Student: The target is a phage protein from Lactobacillaceae, possibly just one domain of it. Its sequence is: MKNNSGADKMFNYSTYQTLPDALTFEQALALYNQIHIPEAENDADFNELWQDVVRSAVTYVADRNQWQLMTTTEKAAFDHRRTLDHNSYMATVVALGRYCNRQWQVDWLPLLGTPEQNRKRFGDFAGYLVLFGNLAAR

The starting antibody Fv is: VH: EVQLEESGGGLVTPGGSLRLSCAASGYDFDSYFSSWVRQTPEKRLEWVAFIFSDGLLTSYPDTVKGRFTISRDDAKNTLYLQMSSLQSEDTAMYYCTRDTLYSARYWGRGTTLTVSS VL: QAVVTQESALTTSPGETVTLTCRSSTGAVTEGHNANWVQEKPDHLFTGLIGAANRRFAGVPVRFSGSLIGGKAALTITGAQTEDEAIYFCALRYDNRRVFGGGTKLTVL

In silico complex, binder last:
Amino acid sequence: MKNNSGADKMFNYSTYQTLPDALTFEQALALYNQIHIPEAENDADFNELWQDVVRSAVTYVADRNQWQLMTTTEKAAFDHRRTLDHNSYMATVVALGRYCNRQWQVDWLPLLGTPEQNRKRFGDFAGYLVLFGNLAAR
Amino acid sequence: EVQLEESGGGLVTPGGSLRLSCAASGYDFDSYFSSWVRQTPEKRLEWVAFIFSDGLLTSYPDTVKGRFTISRDDAKNTLYLQMSSLQSEDTAMYYCTRDTLYSARYWGRGTTLTVSS
Amino acid sequence: QAVVTQESALTTSPGETVTLTCRSSTGAVTEGHNANWVQEKPDHLFTGLIGAANRRFAGVPVRFSGSLIGGKAALTITGAQTEDEAIYFCALRYDNRRVFGGGTKLTVL
Repeated sequence: MKNNSGADKMFNYSTYQTLPDALTFEQALALYNQIHIPEAENDADFNELWQDVVRSAVTYVADRNQWQLMTTTEKAAFDHRRTLDHNSYMATVVALGRYCNRQWQVDWLPLLGTPEQNRKRFGDFAGYLVLFGNLAAR
Repeated sequence: EVQLEESGGGLVTPGGSLRLSCAASGYDFDSYFSSWVRQTPEKRLEWVAFIFSDGLLTSYPDTVKGRFTISRDDAKNTLYLQMSSLQSEDTAMYYCTRDTLYSARYWGRGTTLTVSS
Repeated sequence: QAVVTQESALTTSPGETVTLTCRSSTGAVTEGHNANWVQEKPDHLFTGLIGAANRRFAGVPVRFSGSLIGGKAALTITGAQTEDEAIYFCALRYDNRRVFGGGTKLTVL
């Protein structure tokens, strides 16, 4: 049984860019292709879980973009919301990764690592997902 | 077929404690978020707890925060709601739901909690 | 605390189009509110219909659609049927919290 009491912890985003393990464009593209296998195209659970990933990524990227325009005081106040949306996004990615591994024995989560140790890599992937969606819309 | 079956409801006096259980089947429980929602005798729906699929993040409204604890046991495909310091206002039908970030598409049939002297 | 408001009751006839609305006390309902629509039928049978304001769940009849219009979330039933007689709840997300409206009892005569 899991007990969880960490819902309100706040990450300090002022030091975020100095975190190690940035995700490159080539790595993001490789990850995207490993997620989108042919078996997933008509799988209802995959489609539902993927929609969670995409929507939460868009929400987080919007937070990140707004944060860049803020003063130091505003950033400190906004870090709570940014933390919540970042955590929600990472949880959707982990959920999808666990599903893909159980369903098809495809284990792509290690390319990102873990939410606790690789918060920046997960955030970078959200940025790339928004970029990929914009390119596909063309 | 997605199925959710709540149990553990009953009659409790004010100040008492009770644990609700929700047995999940027909889907990959580990991959989904879960909630408890209650319907009061006045027919209002109230969200009372939310838990992420990894179990690390939970959320509660102020009305139950500190008194209710949501938890999950992925090995048993079971969701729990531990309730303490129960009051008459907690009287309701309690439902568990299978959630995504967007939705509570699947609901159980509910279990009744009555808090009365 | 946010209050979510719905019509208390609506009456329609088979074949008619009816729209239920969902309003937030905090202002316009946006995509960030993640509007959900849930149907309650006798006896306490709850089923989700719509998530993310406009995403119909698989298996939900196509006559149900969701939208954001006029600063409100809306559930439209195009060509209502007698089995659509039910109570419809909307729920709006505020951060990690979810608030339900009071429900709309739809009668189909």

Where is the site?

Tutor: On helices, from A44 to R102. Binder residues carry HC or LC, for heavy or light chain, and are numbered sequentially along each; unlabelled residues are the target's. All structures and outcomes here come from computation, not experiment. Each mutant is built on, and compared with, the best design so far, the incumbent.

Student: What does HC S53N/LC N96Y do?

Tutor: HC S53 grazes A91, A95 and R98, and LC N96 rests against L84. The mutant brings a predicted gain and becomes the incumbent. HC N53 hydrogen-bonds to the A91 backbone, while LC Y96 covers L84 and S88 and hydrogen-bonds to D85 and S88. Longer reach plausibly helps both, though their shares can't be separated.

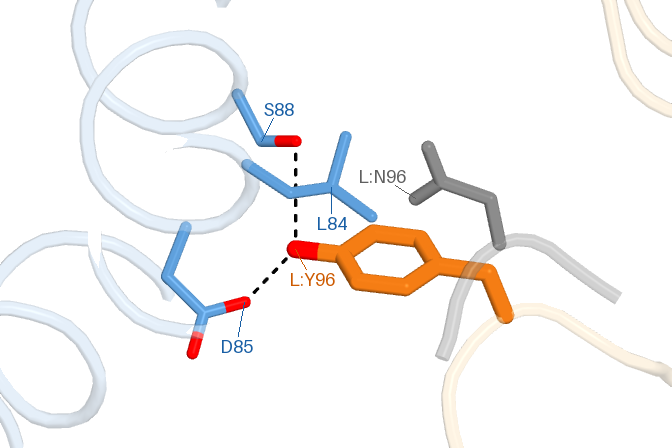
LC N96Y beside L84, D85 and S88, with the old side chain gray, the new one orange and target residues blue. Each close-up shows one of several predicted models, with close polar atoms joined by dashes; only those that persist from model to model count as bonds in the text.

Student: And LC N34Q/LC D95Q?

Tutor: LC N34 hydrogen-bonds to R55, and LC D95 forms a salt bridge with R81. Predicted affinity decreases. Both glutamines only brush those arginines, suggesting that one or both original pairings matter.

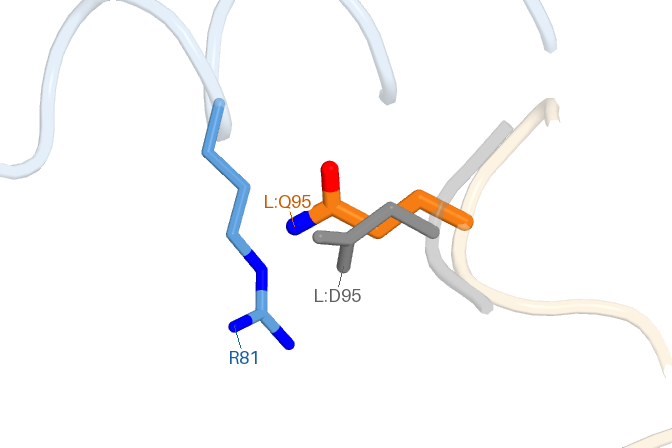
LC D95Q near R81.

Student: How about HC D54E/LC Y96W?

Tutor: HC D54 skims R98; LC Y96 has its bonds to D85 and S88. The predicted loss is large, and the complex cannot be modelled reliably. Tryptophan is bulkier and lacks tyrosine's hydroxyl, a possible cause, but the glutamate may contribute.

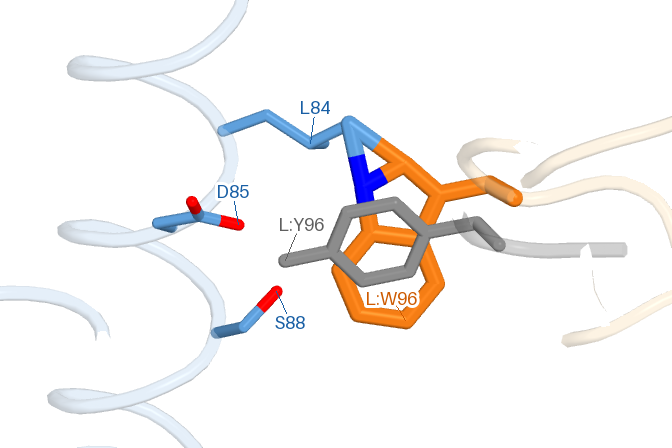
LC Y96W with L84, D85 and S88.

Student: What about HC D54S/HC R98G?

Tutor: HC D54 is marginal, while HC R98 bridges to D45 and E48. This is computed to be strongly unfavorable, leaving no trustworthy structure. Glycine removes the charge facing those acids and may loosen the loop, though neither change is isolated.

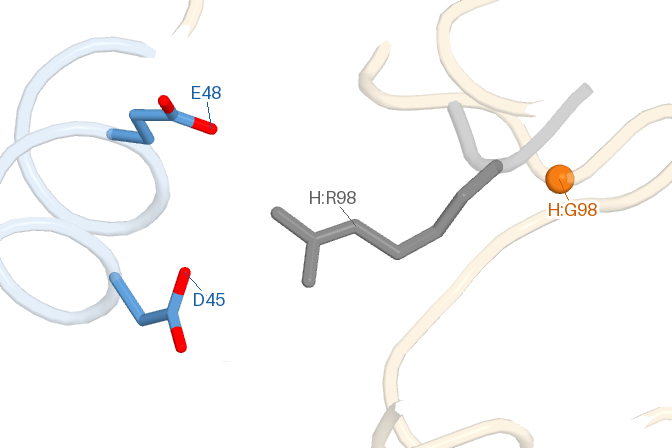
HC R98G with D45 and E48.

Student: How does HC N53D/HC Y102H fare?

Tutor: HC N53 bonds to the A91 backbone; HC Y102 lies against D52, R55 and S56, bonding to the S56 backbone. Predicted affinity is essentially unchanged, so the incumbent stays. HC D53 forms a salt bridge with R98, and HC H102 keeps the same neighbors while hydrogen-bonding to D52. New polar contacts may simply offset lost ones.

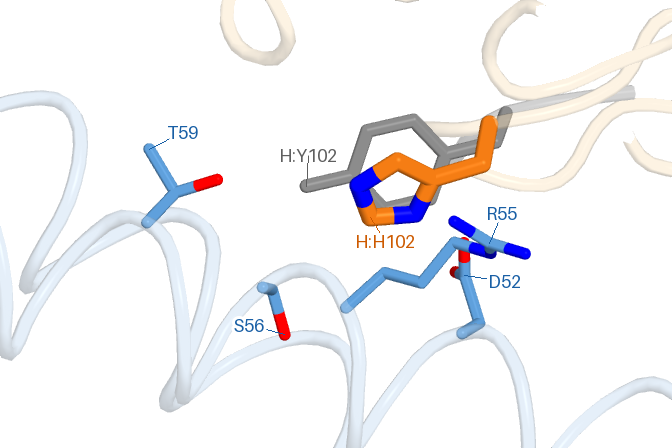
HC Y102H among D52, R55, S56 and T59.

Student: And HC T100R alone?

Tutor: HC T100 sits against E48 and D52, hydrogen-bonding to D52. A large predicted loss follows, with the binder's placement uncertain. Arginine complements those acids in charge, but is probably too long for the space.

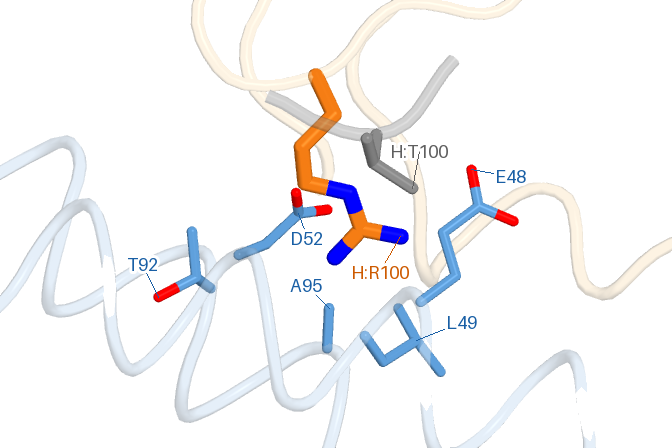
HC T100R among E48, L49, D52, T92 and A95.

Student: What comes of HC N53I/LC F57H?

Tutor: HC N53 has its bond to A91, and LC F57 just reaches E48. The pair is computed to be unfavorable. HC I53 contacts A91, V94 and A95, while LC H57 stays peripheral. Nonpolar contact may not repay the lost hydrogen bond, although the histidine could also cost something.

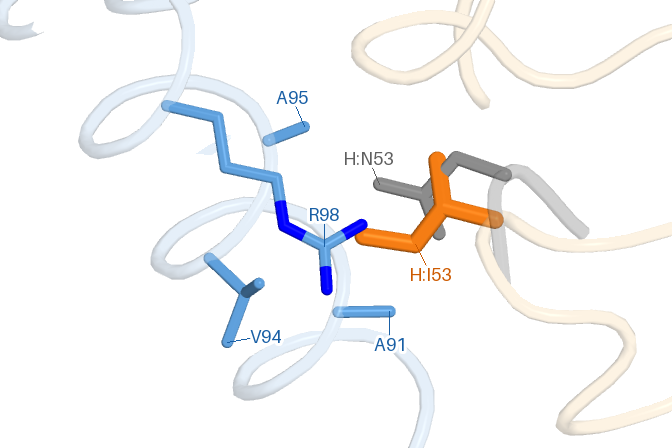
HC N53I with A91, V94, A95 and R98.

Student: What if the change is LC N34R?

Tutor: LC N34 leans on R55 and hydrogen-bonds to it. Predicted affinity decreases sharply, and no dependable arrangement emerges. A long, positive side chain probably crowds and repels R55.

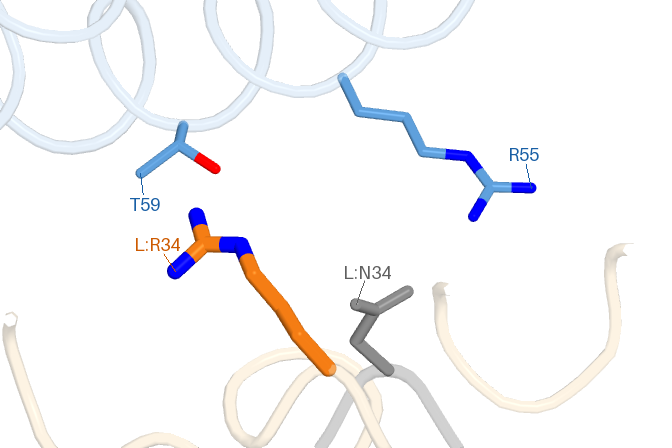
LC N34R near R55 and T59.

Student: And HC D30S/HC Y102F?

Tutor: HC D30 bridges to R102 and makes a backbone hydrogen bond with R98; HC Y102 bonds to the S56 backbone. The result is a large predicted loss, without a credible complex. The mutant gives up both a charge and a hydroxyl, and either could be responsible.

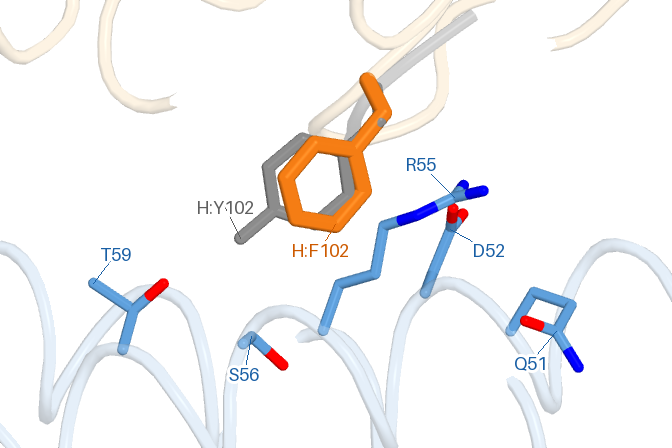
HC Y102F with Q51, D52, R55, S56 and T59.

Student: What happens with HC Y32I/LC Y96R?

Tutor: HC Y32 touches L49, and LC Y96 spans L84, D85 and S88. The computed effect is strongly unfavorable, and the binding geometry is unresolved. Two aromatic rings disappear together; any attraction between arginine and D85 apparently fails to compensate.

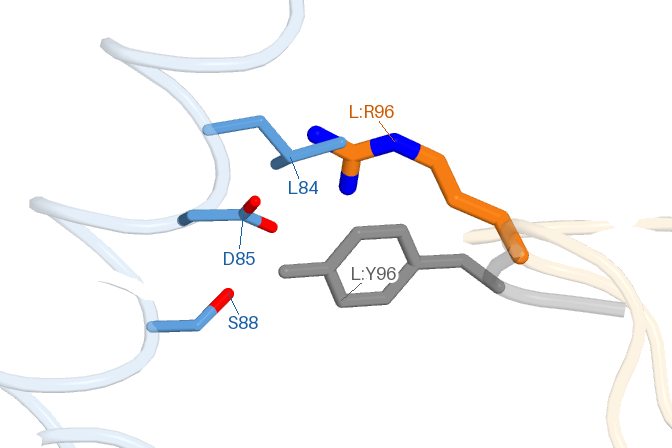
LC Y96R laid onto the incumbent's pose, with L84, D85 and S88.

Student: How about HC N53D/LC R55I?

Tutor: HC N53 bonds to A91, and LC R55 lies along Q51, hydrogen-bonding to it. Predicted affinity drops steeply. LC I55 has no lasting target contact, and HC D53 now only grazes A91, A95 and R98. Since the aspartate was tolerated earlier, losing LC R55 is the likelier cause, though the partner changes differ.

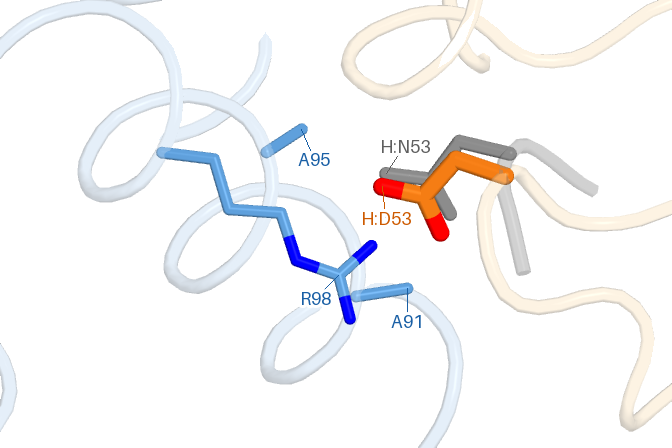
HC N53D near A91, A95 and R98.

Student: And HC S31W/HC Y102S?

Tutor: HC S31 lightly touches L49, A95, R98 and Y99, while HC Y102 covers D52, R55 and S56. This gives a large predicted loss and no reliable structure. Tryptophan may overfill its spot, serine may leave a gap, or both.

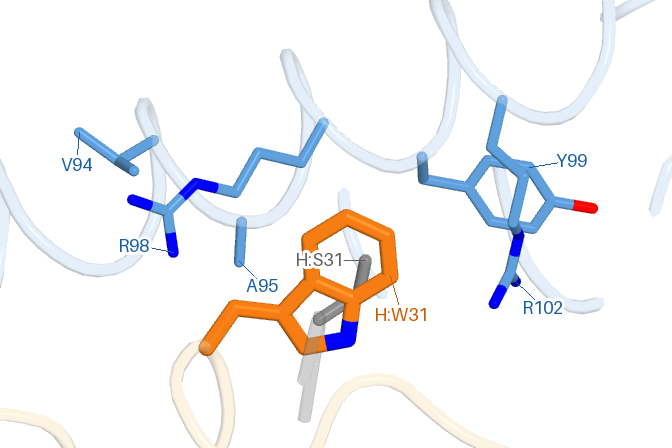
HC S31W with V94, A95, R98, Y99 and R102.

Student: What does HC Y102R/LC R55N do?

Tutor: HC Y102 sits against D52, R55 and S56, and LC R55 bonds to Q51. It is computed to be highly unfavorable, with the placement in doubt. The new arginine may repel the target's R55, and asparagine may fall short of Q51.

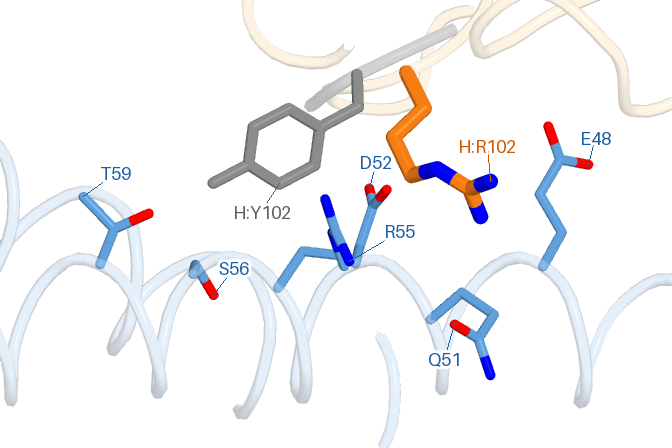
HC Y102R with E48, Q51, D52, R55, S56 and T59.

Student: What about HC L57T?

Tutor: HC L57 makes only glancing contact with L84. Predicted affinity increases, and this mutant becomes the incumbent. HC T57 is just as peripheral; elsewhere, HC N53 gains a backbone hydrogen bond with R98, and LC A52 leaves R55. The loop may settle differently, but direct contacts don't explain the gain.

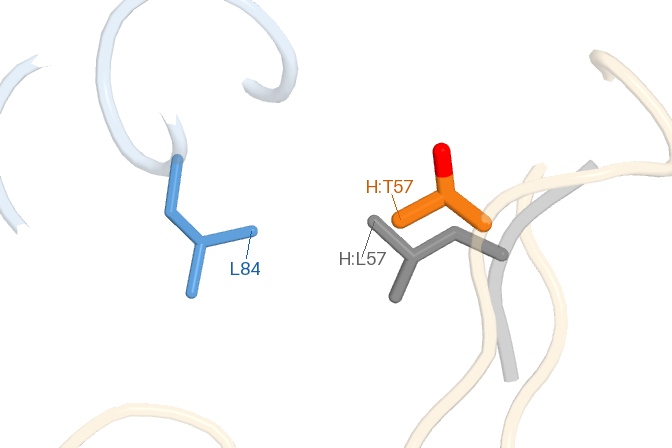
HC L57T near L84.

Student: And HC S31I/HC A104I?

Tutor: In this incumbent, HC S31 hydrogen-bonds to the Y99 backbone, and HC A104 has no consistent target contact. The predicted gain is large, so both changes carry forward. HC I31 nestles against A95, R98 and Y99, plausibly using their nonpolar surfaces. HC I104 stays off the target but could help by supporting its loop. The bridge from HC R98 to E48 disappears, so it seems dispensable, as does the new bond from HC N53 to R98.

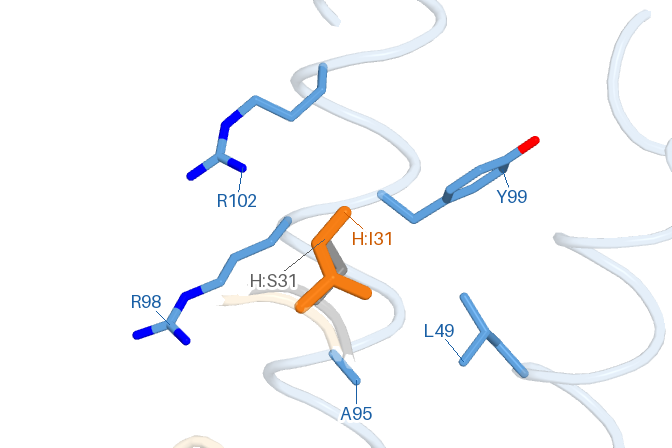
HC S31I among L49, A95, R98, Y99 and R102.

Student: How does HC D28G/HC L101E fare?

Tutor: HC D28 bridges to R102; HC L101 contacts S88 and T92, with a backbone bond to D52. A large predicted loss results. HC G28 scarcely reaches R102. HC E101 hydrogen-bonds to S88, but the D52 bond is gone, as is the bridge from LC D95 to R81. Lost salt bridges and an acid near D52 could each hurt.

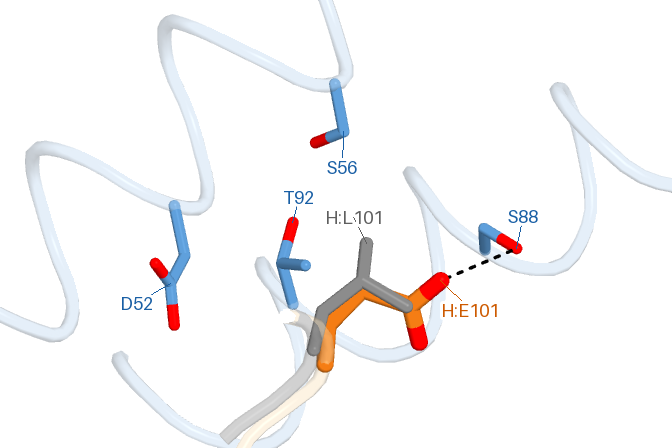
HC L101E with D52, S56, S88 and T92.

Student: And LC F57W?

Tutor: LC F57 only brushes E48. Predicted affinity holds about level, and the incumbent remains. LC W57 presses against E48, but that extra contact seems to add little.

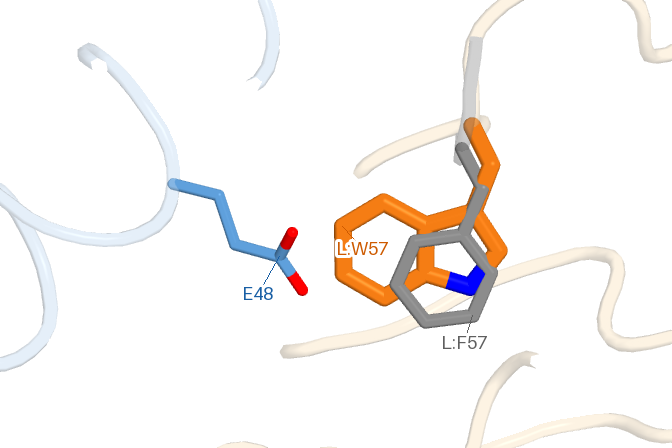
LC F57W beside E48.

Student: Which design comes out best?

Tutor: The one carrying HC S31I/HC S53N/HC L57T/HC A104I/LC N96Y, a large predicted gain over the start, with a confidently modelled interface: VH: EVQLEESGGGLVTPGGSLRLSCAASGYDFDIYFSSWVRQTPEKRLEWVAFIFNDGLTTSYPDTVKGRFTISRDDAKNTLYLQMSSLQSEDTAMYYCTRDTLYSIRYWGRGTTLTVSS VL: QAVVTQESALTTSPGETVTLTCRSSTGAVTEGHNANWVQEKPDHLFTGLIGAANRRFAGVPVRFSGSLIGGKAALTITGAQTEDEAIYFCALRYDYRRVFGGGTKLTVL

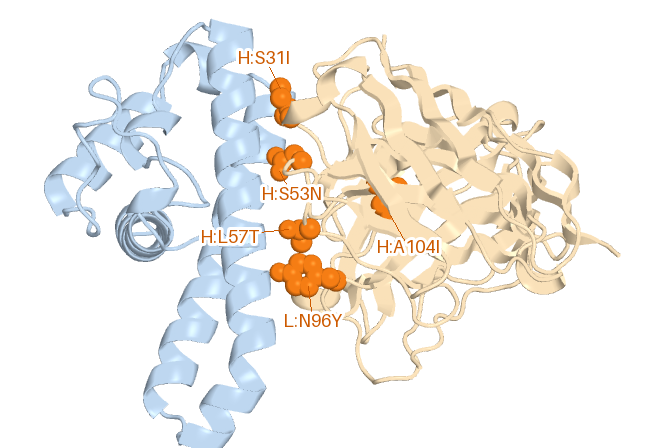
The whole final complex, with the target pale blue, the binder pale orange and side chains that differ from the start as orange spheres.

Student: So what does this target want from a binder?

Tutor: The predictions favor acids facing its arginines: HC D28 and HC D30 at R102, and LC D95 at R81. They favor a medium nonpolar side chain at HC 31 against A95, R98 and Y99, aromatics at HC 33 and HC 52 over A91, and leucine at HC 101 against S88 and T92.

Among polar contacts, they favor compact HC T100 at D52, HC N53 at the A91 backbone, LC N34 beside R55, and LC R55 reaching Q51. Tyrosine suits LC 96, by L84, D85 and S88, and HC 102, where histidine may also serve. Away from the main contacts, threonine is preferred to leucine at HC 57.

The clearest things to avoid are arginine at HC 100 or LC 34, each a large predicted loss alone. Paired changes also warn, less definitely, against removing those acids, putting one at HC 101, or using tryptophan at HC 31 or LC 96.